Substitutions in an antibody Fv modelled against a LysR-type protein

The target was an HTH lysR-type domain-containing protein from an unclassified Mesorhizobium.

Target sequence: MIGPALDIDTVRAFVLVADLRSFTRAAEAMETSQAAVSLKLKRLEERLDCRLLERTPRQVRLSGHGGVFLGRAATA

Starting Fv, numbered sequentially along each chain: VH: QVQLVQSGAEVRKPGASVKVSCKASGDTSDLLVASWVRQAPGQGLEWMGGIIEYYGIINYAQAFQGRVTITANESTSTAYMELSSLRSEDTAIYYCARLKDDIDALLYWGAGTLVTVSS VL: DIQMTQSPSTLSASIGDRVTITCRASEGVSNYLAWYQQKPGKAPKLLIYKASTLQSGAPSRFSGSGSGTDFTLTISSLQPDDFATYYCQQNYGSSWTFGGGTKLEIK

Predicted complex (target, then binder):
Amino acid sequence: MIGPALDIDTVRAFVLVADLRSFTRAAEAMETSQAAVSLKLKRLEERLDCRLLERTPRQVRLSGHGGVFLGRAATA
Amino acid sequence: QVQLVQSGAEVRKPGASVKVSCKASGDTSDLLVASWVRQAPGQGLEWMGGIIEYYGIINYAQAFQGRVTITANESTSTAYMELSSLRSEDTAIYYCARLKDDIDALLYWGAGTLVTVSS
Amino acid sequence: DIQMTQSPSTLSASIGDRVTITCRASEGVSNYLAWYQQKPGKAPKLLIYKASTLQSGAPSRFSGSGSGTDFTLTISSLQPDDFATYYCQQNYGSSWTFGGGTKLEIK
């Protein structure tokens, strides 16, 4: 479910990070920086008041809420 | 409204390691990235690496890969940089610098930490 | 890593002059390019980010232009406070890089 406060670039950033499992590759696909992608996703998680991605130094992983949100973003 | 306070000057012998800290105070909720930048006497600025703390994403400059370790403690708003296998050419001022949210650049800078490597 | 070539390395100029400093990236960095001013004994100070956005508090005589690979910092009328070293820096790649610097000296 995508509310009117979410822009398409924020949803696209999340989907790309989830699919590519890489902030670097997502940033490349969007022709932007890792910092910009990270900020979009941080603000998304703050807006939703939940973690969509697990914070690990080694890999990008979806949380359970991240998996649910990804499914909703694909059908919206 | 952010201050970055770095640890004090260090003297080391070749082959040793050094760890420099950088504590942020003030409105730290806006800080996204912590970077380390060094400057040898009379030389230019050299980016060493940085961390996107919220996601734990760490990047290093190729020249420092394998010798530098950057870490952060988000609960204390402190970033760390450790440089190993020190040589005399590592004598430099080491700055921490931080990127704020929507300013996609290094806005806040520490005063620098002098590291001297001498035999 | 993306290489940043900055020119000239030293520039002599007089108060009132229009000054330009250039920076070239080895590959496209979009507009993810910043300019910093550094005075002796001091940390660098952000002047411009995203190629052309003037940082709050920076004098309006500073302007930035360019995108992709070629960037320019311009000082429209040089003031005594502007004698310093200037660095460009890209933050597009996962590794960031500074240019070699331009030392701006009084003629």
């Amino acid at each position: 479910m995508i509310g009117p406060a979410l822009d398409i670039d924020t949803v696209r950033a999340f989907v790309l990070v989830a699919d590519l499992r890489s902030f670097t590759r997502a940033a490349e696909a969007m022709e932007t920086s890792q910092a910009a992608v990270s900020l979009k996703l941080k603000r998304l998680e703050e807006r939703l008041d939940c973690r969509l991605l697990e914070r690990t130094p080694r890999q990008v992983r979806l949380s359970g809420h991240g998996g649910v949100f990804l499914g909703r973003a694909a059908t919206a | 409204q952010v201050q970055l306070v770095q640890s004090g000057a260090e003297v080391r012998k070749p082959g040793a390691s050094v760890k420099v800290s950088c504590k942020a105070s003030g409105d730290t909720s806006d800080l996204l990235v912590a970077s380390w930048v060094r400057q040898a006497p009379g030389q230019g600025l050299e980016w060493m690496g940085g961390i996107i703390e919220y996601y734990g994403i760490i990047n290093y400059a190729q020249a420092f890969q394998g010798r530098v370790t950057i870490t952060a403690n988000e609960s204390t708003s402190t970033a760390y940089m450790e440089l190993s296998s020190l040589r005399s050419e590592d004598t430099a001022i080491y700055y921490c610098a931080r990127l704020k949210d929507d300013i996609d650049a290094l806005l806040y800078w520490g005063a620098g930490t002098l590291v001297t490597v001498s035999s | 890593d993306i290489q940043m070539t900055q020119s000239p390395s030293t520039l002599s100029a007089s108060i009132g002059d229009r000054v330009t400093i250039t920076c070239r990236a080895s590959e496209g960095v979009s507009n993810y390019l910043a300019w910093y001013q550094q005075k002796p004994g001091k940390a660098p100070k952000l002047l411009i980010y995203k190629a052309s956005t003037l940082q709050s508090g920076a004098p309006s005589r500073f302007s930035g232009s360019g995108s992709g690979t070629d960037f320019t910092l311009t000082i429209s009328s040089l003031q005594p406070d502007d004698f310093a070293t200037y660095y460009c820096q890209q933050n597009y790649g996962s590794s960031w890089t500074f240019g070699g610097g331009t030392k701006l000296e009084i003629k």

Every structure and binding outcome here came from a prediction, and none was measured.

1. The first substitution was light-chain Tyr92→Phe, in CDR-L3, where the tyrosine lay against target Glu31 and Thr32. It was predicted to be tolerated, and the starting design remained the baseline. Phenylalanine kept the same contacts, suggesting that the hydroxyl contributed little.

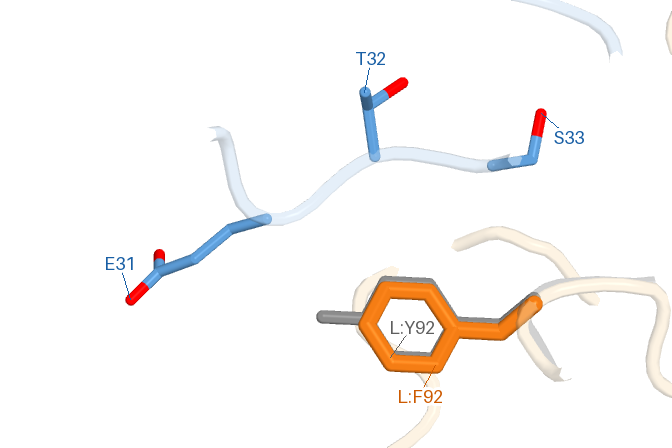
Light-chain Tyr92→Phe, with the old side chain in gray, the new one in orange, and target Glu31, Thr32 and Ser33 in blue. In every panel, a dashed line is a polar contact in that particular model; a bond that most other predictions lack is treated as absent in the text.

2. Heavy-chain Asn59→Asp changed a CDR-H2 residue that hydrogen-bonded to target Gln34. Predicted affinity fell sharply, and the baseline kept asparagine. Aspartate still bonded to Gln34, so the contacts did not explain the loss. One possibility is the cost of partly burying a charge beside a neutral partner.

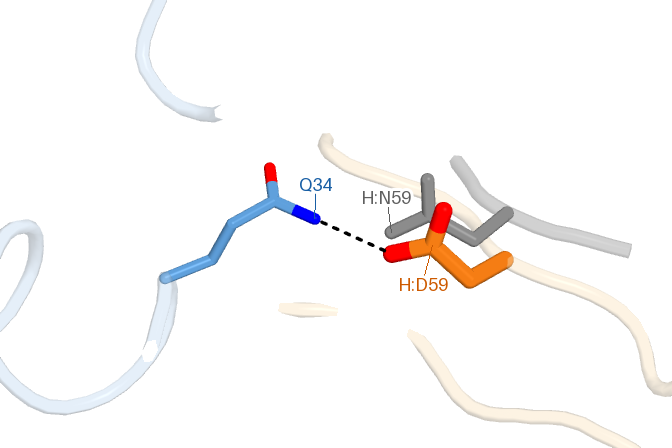
Heavy-chain Asn59→Asp beside target Gln34.

3. Heavy-chain Asp102→Arg reversed the charge of a CDR-H3 residue that only grazed target Leu39 and Arg43. The variant was expected to be a weaker binder and was set aside. The new arginine brushed target Arg43, and heavy-chain Asp104 lost its hydrogen bond to target Ser33. An acid probably suited the neighborhood of Arg43 better than another positive charge.

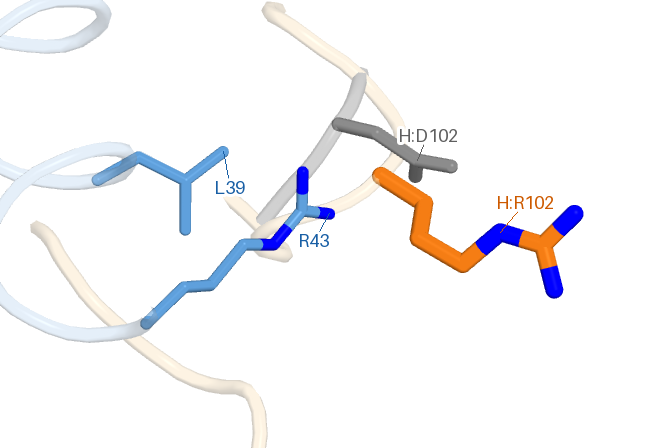
Heavy-chain Asp102→Arg near target Leu39 and Arg43.

4. This trial combined heavy-chain Tyr54→His/Tyr55→Lys/Asp101→Glu with light-chain Asn91→His. In CDR-H2, Tyr54 had contacted target Lys42, Glu45 and Arg55, while Tyr55 nestled among target Phe23, Ser38, Leu41, Glu45 and Leu53. Asp101 had formed a salt bridge with target Arg43, and Asn91 had skimmed target Ser33. The set was predicted to destabilize the complex greatly and was dropped. The pose shifted: His54 had no stable contact, Lys55 lay against target Ala35, Glu101 paired with target Lys42, and His91 made a backbone hydrogen bond to target Arg43. Losing the tyrosines' packing was a plausible cause, though the trial isolated no single substitution.

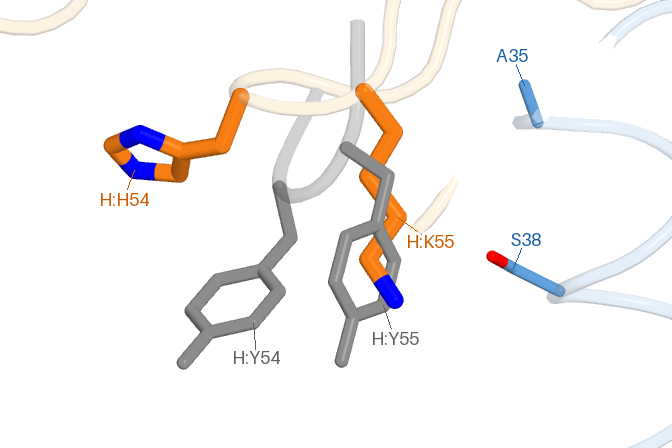
Heavy-chain Tyr54→His/Tyr55→Lys near target Ala35 and Ser38, with the old binder superimposed on the new pose.

5. Heavy-chain Tyr54→Trp enlarged a residue that rested on target Lys42, hydrogen-bonded to Glu45 and made a backbone hydrogen bond to Arg55. The substitution was predicted to be damaging and was not kept. Tryptophan retained the Lys42 and Glu45 contacts and reached target Glu46 and Arg51, but the backbone bond moved to Arg51, and heavy-chain Tyr55 lost its bond to the Lys42 backbone. The bulkier ring may have disturbed the seating of the loop.

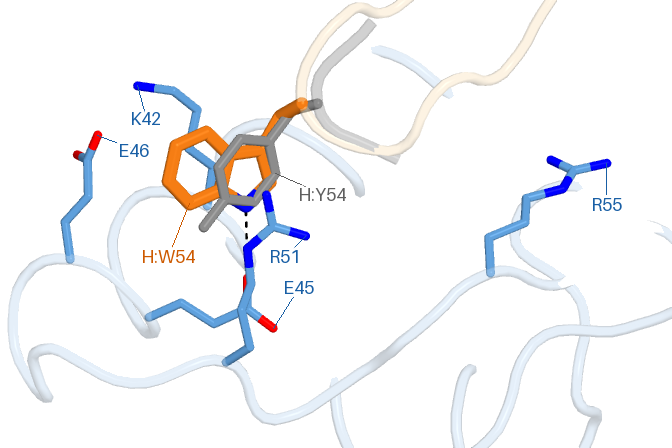
Heavy-chain Tyr54→Trp among target Lys42, Glu45, Glu46, Arg51 and Arg55.

6. Heavy-chain Asp102→Phe placed an aromatic ring where the aspartate had skirted target Leu39 and Arg43. Predicted affinity fell, leaving the baseline in place. Phenylalanine made only glancing contact with Arg43. Since arginine had also fared poorly here, the likeliest shared cause was the loss of negative charge near that basic target residue.

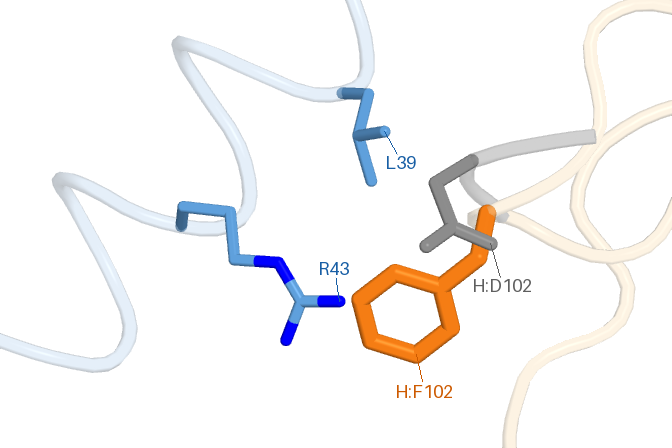
Heavy-chain Asp102→Phe near target Leu39 and Arg43.

7. Light-chain Tyr92→Pro removed the ring that leaned on target Glu31 and Thr32. This was predicted to destabilize the complex, so tyrosine stayed. Proline gave up that packing and scarcely reached target Ser33. Given that phenylalanine had been tolerated, the ring appeared to matter, although proline may also have strained the loop.

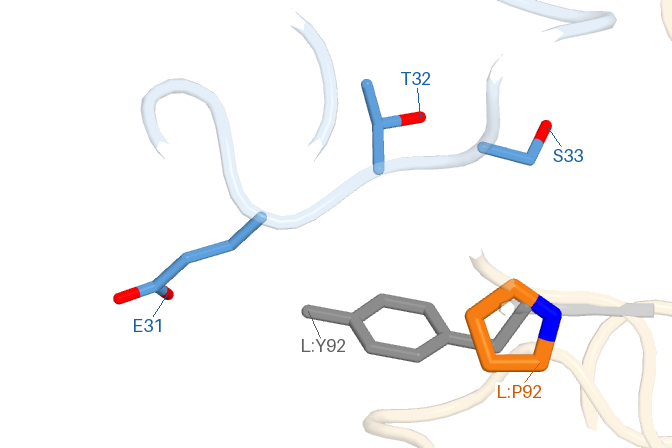
Light-chain Tyr92→Pro beside target Glu31, Thr32 and Ser33.

8. Heavy-chain Asp104→Arg replaced the CDR-H3 residue that hydrogen-bonded to target Ser33. The result was expected to be a weaker binder and was discarded. Arginine lost the bond and merely brushed target Ala36, while heavy-chain Leu32 parted from target Leu39. A short hydrogen-bond acceptor probably fitted this spot, at the start of a target helix, better than a long cation.

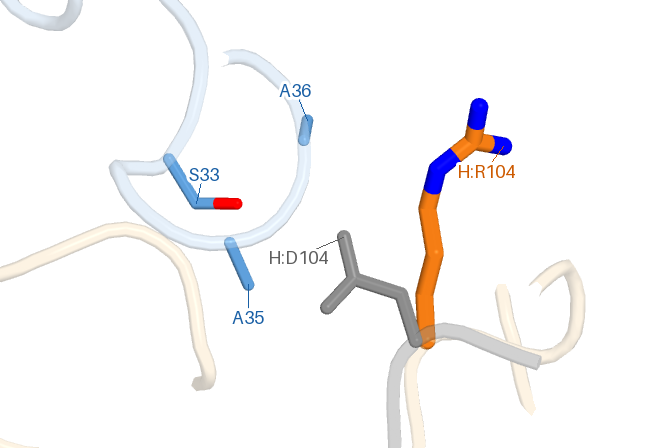
Heavy-chain Asp104→Arg near target Ser33, Ala35 and Ala36.

9. Heavy-chain Asp101→Gly removed the CDR-H3 side chain that formed a salt bridge with target Arg43. Predicted affinity held about level, and the baseline was unchanged. Glycine hardly touched the target, but heavy-chain Asp30 now paired with target Lys42 and Arg43, while also nearing the like-charged Glu46. That neighboring acid may have made up for the lost bridge.

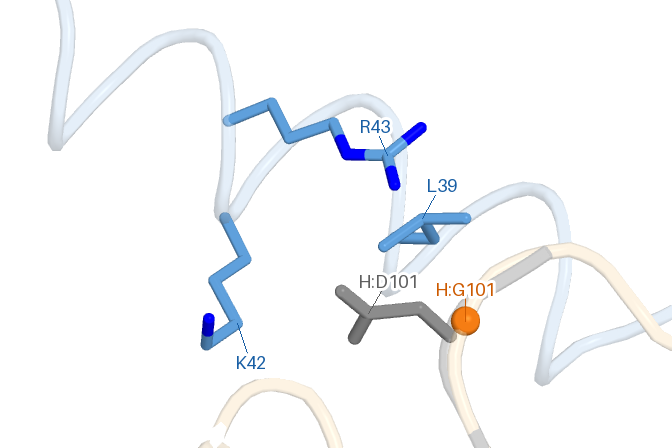
Heavy-chain Asp101→Gly with target Leu39, Lys42 and Arg43.

10. Heavy-chain Asp101→Glu lengthened the same partner of target Arg43 by a methylene group. Predicted affinity rose, and this variant became the baseline. Glutamate bridged to both Lys42 and Arg43 of the target and lay against Leu39, while heavy-chain Asp102 gained a salt bridge to Arg43. The extra reach seemed to let the acid engage more of the basic patch, a benefit that had been hidden in the combination of trial 4.

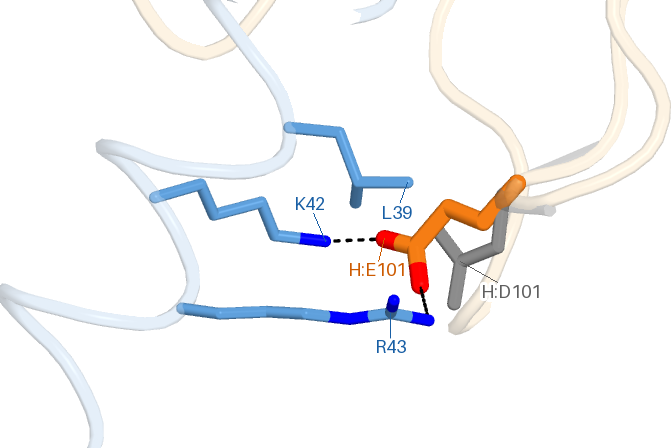
Heavy-chain Asp101→Glu with target Leu39, Lys42 and Arg43.

11. Heavy-chain Tyr55→Phe took the hydroxyl off the ring lodged by target Phe23, Leu41 and Leu53. The tyrosine had hydrogen-bonded to target Glu45 and the backbone of Leu41 and Lys42. The substitution was predicted to be advantageous and joined Glu101 in the baseline. Phenylalanine sat among target Phe23, Ser38, Leu41, Lys42, Leu53 and Arg55 without those bonds, and heavy-chain Glu74 lost its salt bridge to Arg55. In this largely nonpolar pocket, the hydroxyl's bonds may not have repaid the cost of removing it from water.

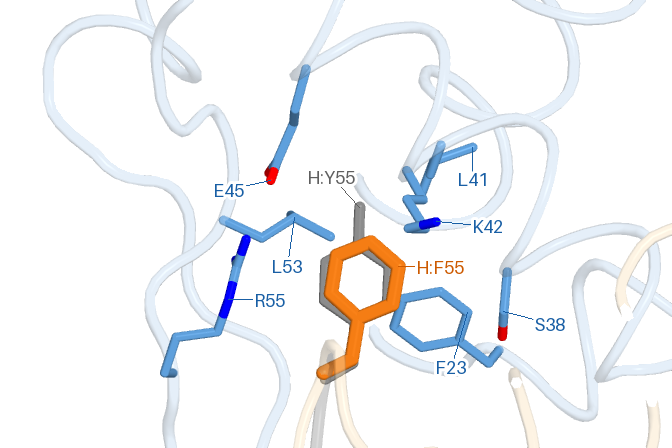
Heavy-chain Tyr55→Phe among target Phe23, Ser38, Leu41, Lys42, Glu45, Leu53 and Arg55.

12. Heavy-chain Val33→Met/Gly56→Ile were tried together with light-chain Tyr32→Asn/Tyr92→Phe. Val33, in CDR-H1, had grazed target Ala35, and Gly56, in CDR-H2, had made no lasting contact. Tyr32, in CDR-L1, had bonded to target Thr32 and touched Ser33, while Tyr92 lay on target Glu31 and Thr32. The combination was predicted to stabilize the complex, and all of it entered the baseline. Met33 had no stable contact, but Ile56 met target Arg55. Asn32 bonded to the backbone of target Glu31 and touched Thr32, and Phe92 rested on target Glu28 and Glu31. Light-chain Gly93 also gained backbone-to-backbone hydrogen bonds with target Thr32 and Gln34, and light-chain Ser94 bonded to target Thr24. Closer seating of CDR-L3 and the added isoleucine packing may both have helped, but no substitution could be credited alone.

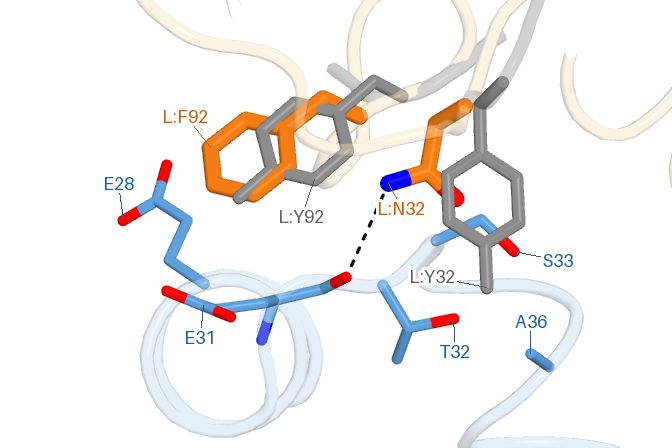
Light-chain Tyr32→Asn/Tyr92→Phe near target Glu28, Glu31, Thr32, Ser33 and Ala36.

13. This trial joined heavy-chain Leu31→Val/Phe55→Tyr/Glu101→Asp to light-chain Asn32→Tyr. Leu31 had no regular target partner, Phe55 filled the nonpolar pocket, Glu101 bridged target Lys42 and Arg43, and Asn32 bonded to the backbone of target Glu31. Predicted affinity fell steeply, and the baseline stood. Val31 remained out of contact and the tyrosines recovered their earlier hydrogen bonds, but Asp101 formed no salt bridge and light-chain Ser94 let go of target Thr24. Undoing the gains of trials 10 and 11 probably contributed, though the share of each substitution was unknown.

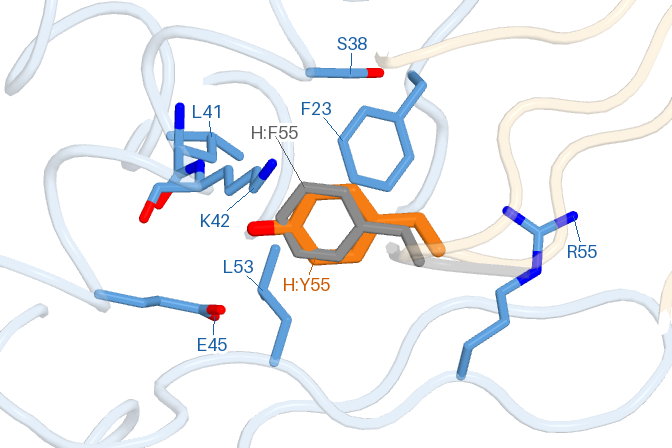
Heavy-chain Phe55→Tyr among target Phe23, Ser38, Leu41, Lys42, Glu45, Leu53 and Arg55.

14. Light-chain Trp96→Phe shrank a CDR-L3 residue that had no persistent contact with the target. It was predicted to be tolerated but was not adopted. Phenylalanine made no such contact either, which probably explained why the two rings were interchangeable.

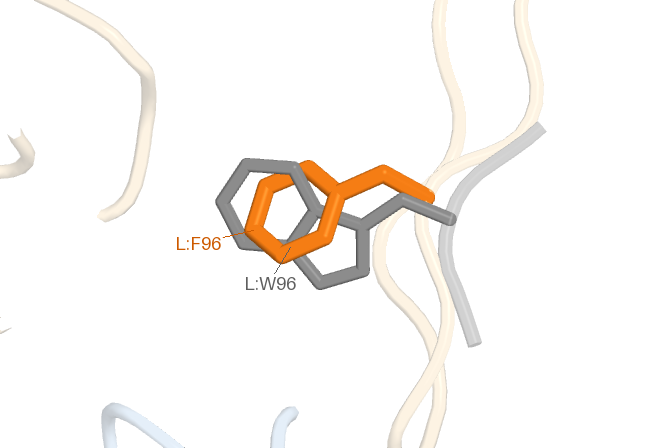
Light-chain Trp96→Phe, with no target residue near enough to show.

15. Heavy-chain Ala105→Gly trimmed a CDR-H3 residue that lacked a stable target contact. The variant was expected to bind about as well as the baseline, which kept alanine. Glycine likewise stayed clear of the target, while heavy-chain Asp104 lost its bond to target Ser33. That bond thus seemed dispensable here, hinting that arginine's charge or bulk had mattered in trial 8.

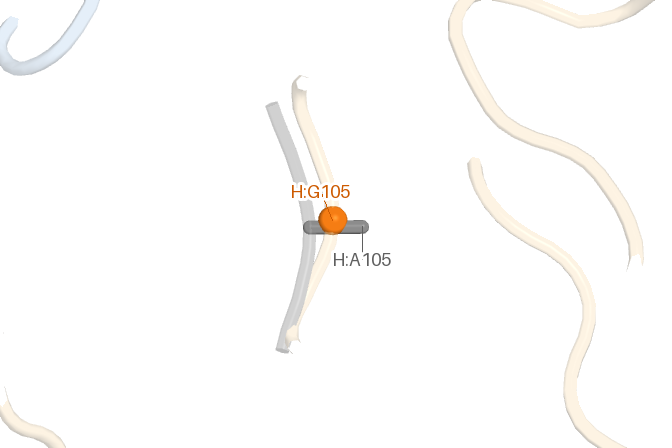
Heavy-chain Ala105→Gly, with no target residue within drawing range.

16. Light-chain Asn91→Thr exchanged small polar residues at a CDR-L3 position that just reached target Ser33. Predicted affinity was essentially unchanged, and asparagine was retained. Threonine touched Ser33 just as lightly, suggesting that neither side chain contributed much.

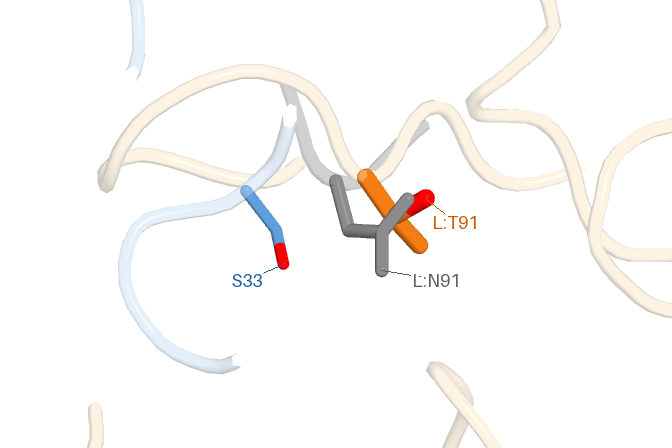
Light-chain Asn91→Thr beside target Ser33.

17. Heavy-chain Tyr54→Pro replaced the ring that lay against target Lys42 and Arg55 and hydrogen-bonded to Glu45. The substitution was predicted to be damaging and was rejected. Proline kept the Lys42 contact and the backbone bond to Arg55, but lost the Glu45 bond. Heavy-chain Ile52 also left target Ser38, and light-chain Gly93 lost its backbone bonds, so the disturbance appeared to spread across the interface.

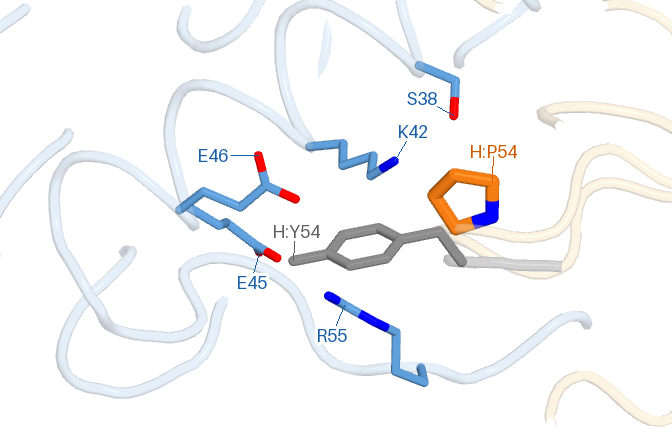
Heavy-chain Tyr54→Pro among target Ser38, Lys42, Glu45, Glu46 and Arg55.

18. Heavy-chain Phe55→Gln put a polar side chain where the ring had contacted target Phe23, Leu41, Leu53 and their neighbors. The variant was expected to be a weaker binder, and phenylalanine stayed. Glutamine touched Phe23 and hydrogen-bonded to target Ser38, but no longer reached the leucines. As with tyrosine, hydrogen bonds seemed to be worth less here than a purely nonpolar fit.

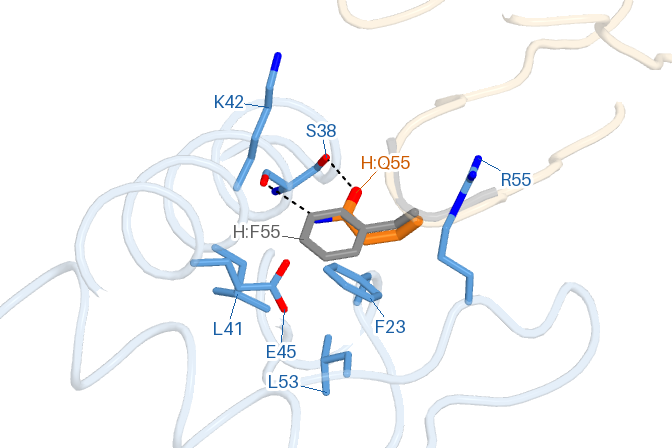
Heavy-chain Phe55→Gln among target Phe23, Ser38, Leu41, Lys42, Glu45, Leu53 and Arg55.

The best design overall came from trial 12 and was expected to be a far stronger binder than the start, with a confidently predicted interface. It carried heavy-chain Val33→Met/Tyr55→Phe/Gly56→Ile/Asp101→Glu and light-chain Tyr32→Asn/Tyr92→Phe.

Final Fv: VH: QVQLVQSGAEVRKPGASVKVSCKASGDTSDLLMASWVRQAPGQGLEWMGGIIEYFIIINYAQAFQGRVTITANESTSTAYMELSSLRSEDTAIYYCARLKEDIDALLYWGAGTLVTVSS VL: DIQMTQSPSTLSASIGDRVTITCRASEGVSNNLAWYQQKPGKAPKLLIYKASTLQSGAPSRFSGSGSGTDFTLTISSLQPDDFATYYCQQNFGSSWTFGGGTKLEIK

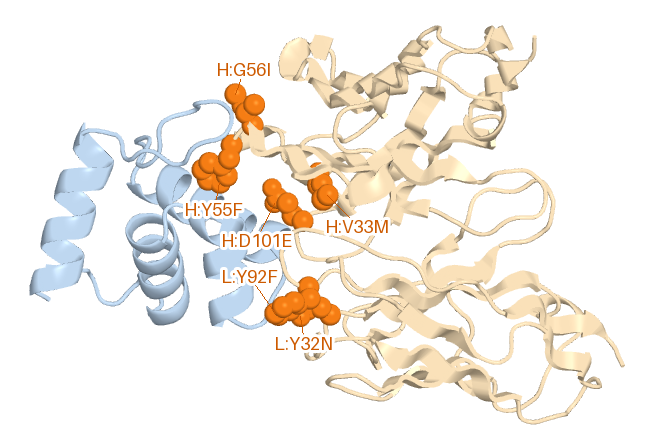
The whole final complex, with the target in pale blue, the binder in pale orange, and side chains that differ from the start as orange spheres.

Against this target, the predictions favored a nonpolar aromatic ring at heavy-chain position 55, filling the pocket formed by target Phe23, Leu41 and Leu53. Nearby they preferred heavy-chain Tyr54 against target Lys42 and Glu45, and a neutral amide at heavy-chain position 59 facing target Gln34. In CDR-H3 they favored acids: a glutamate at 101 long enough to span target Lys42 and Arg43, an aspartate at 102 near Arg43, and another at 104 near target Ser33. They also favored an aromatic ring at light-chain position 92 beside target Glu31, while heavy-chain Met33 and Ile56 and light-chain Asn32 were supported only as part of a group. The predictions argued against proline at heavy-chain 54 or light-chain 92 and, elsewhere in the heavy-chain loops, against a polar group at 55, an acid at 59, arginine or phenylalanine at 102, and arginine at 104, as well as against enlarging Tyr54 to tryptophan.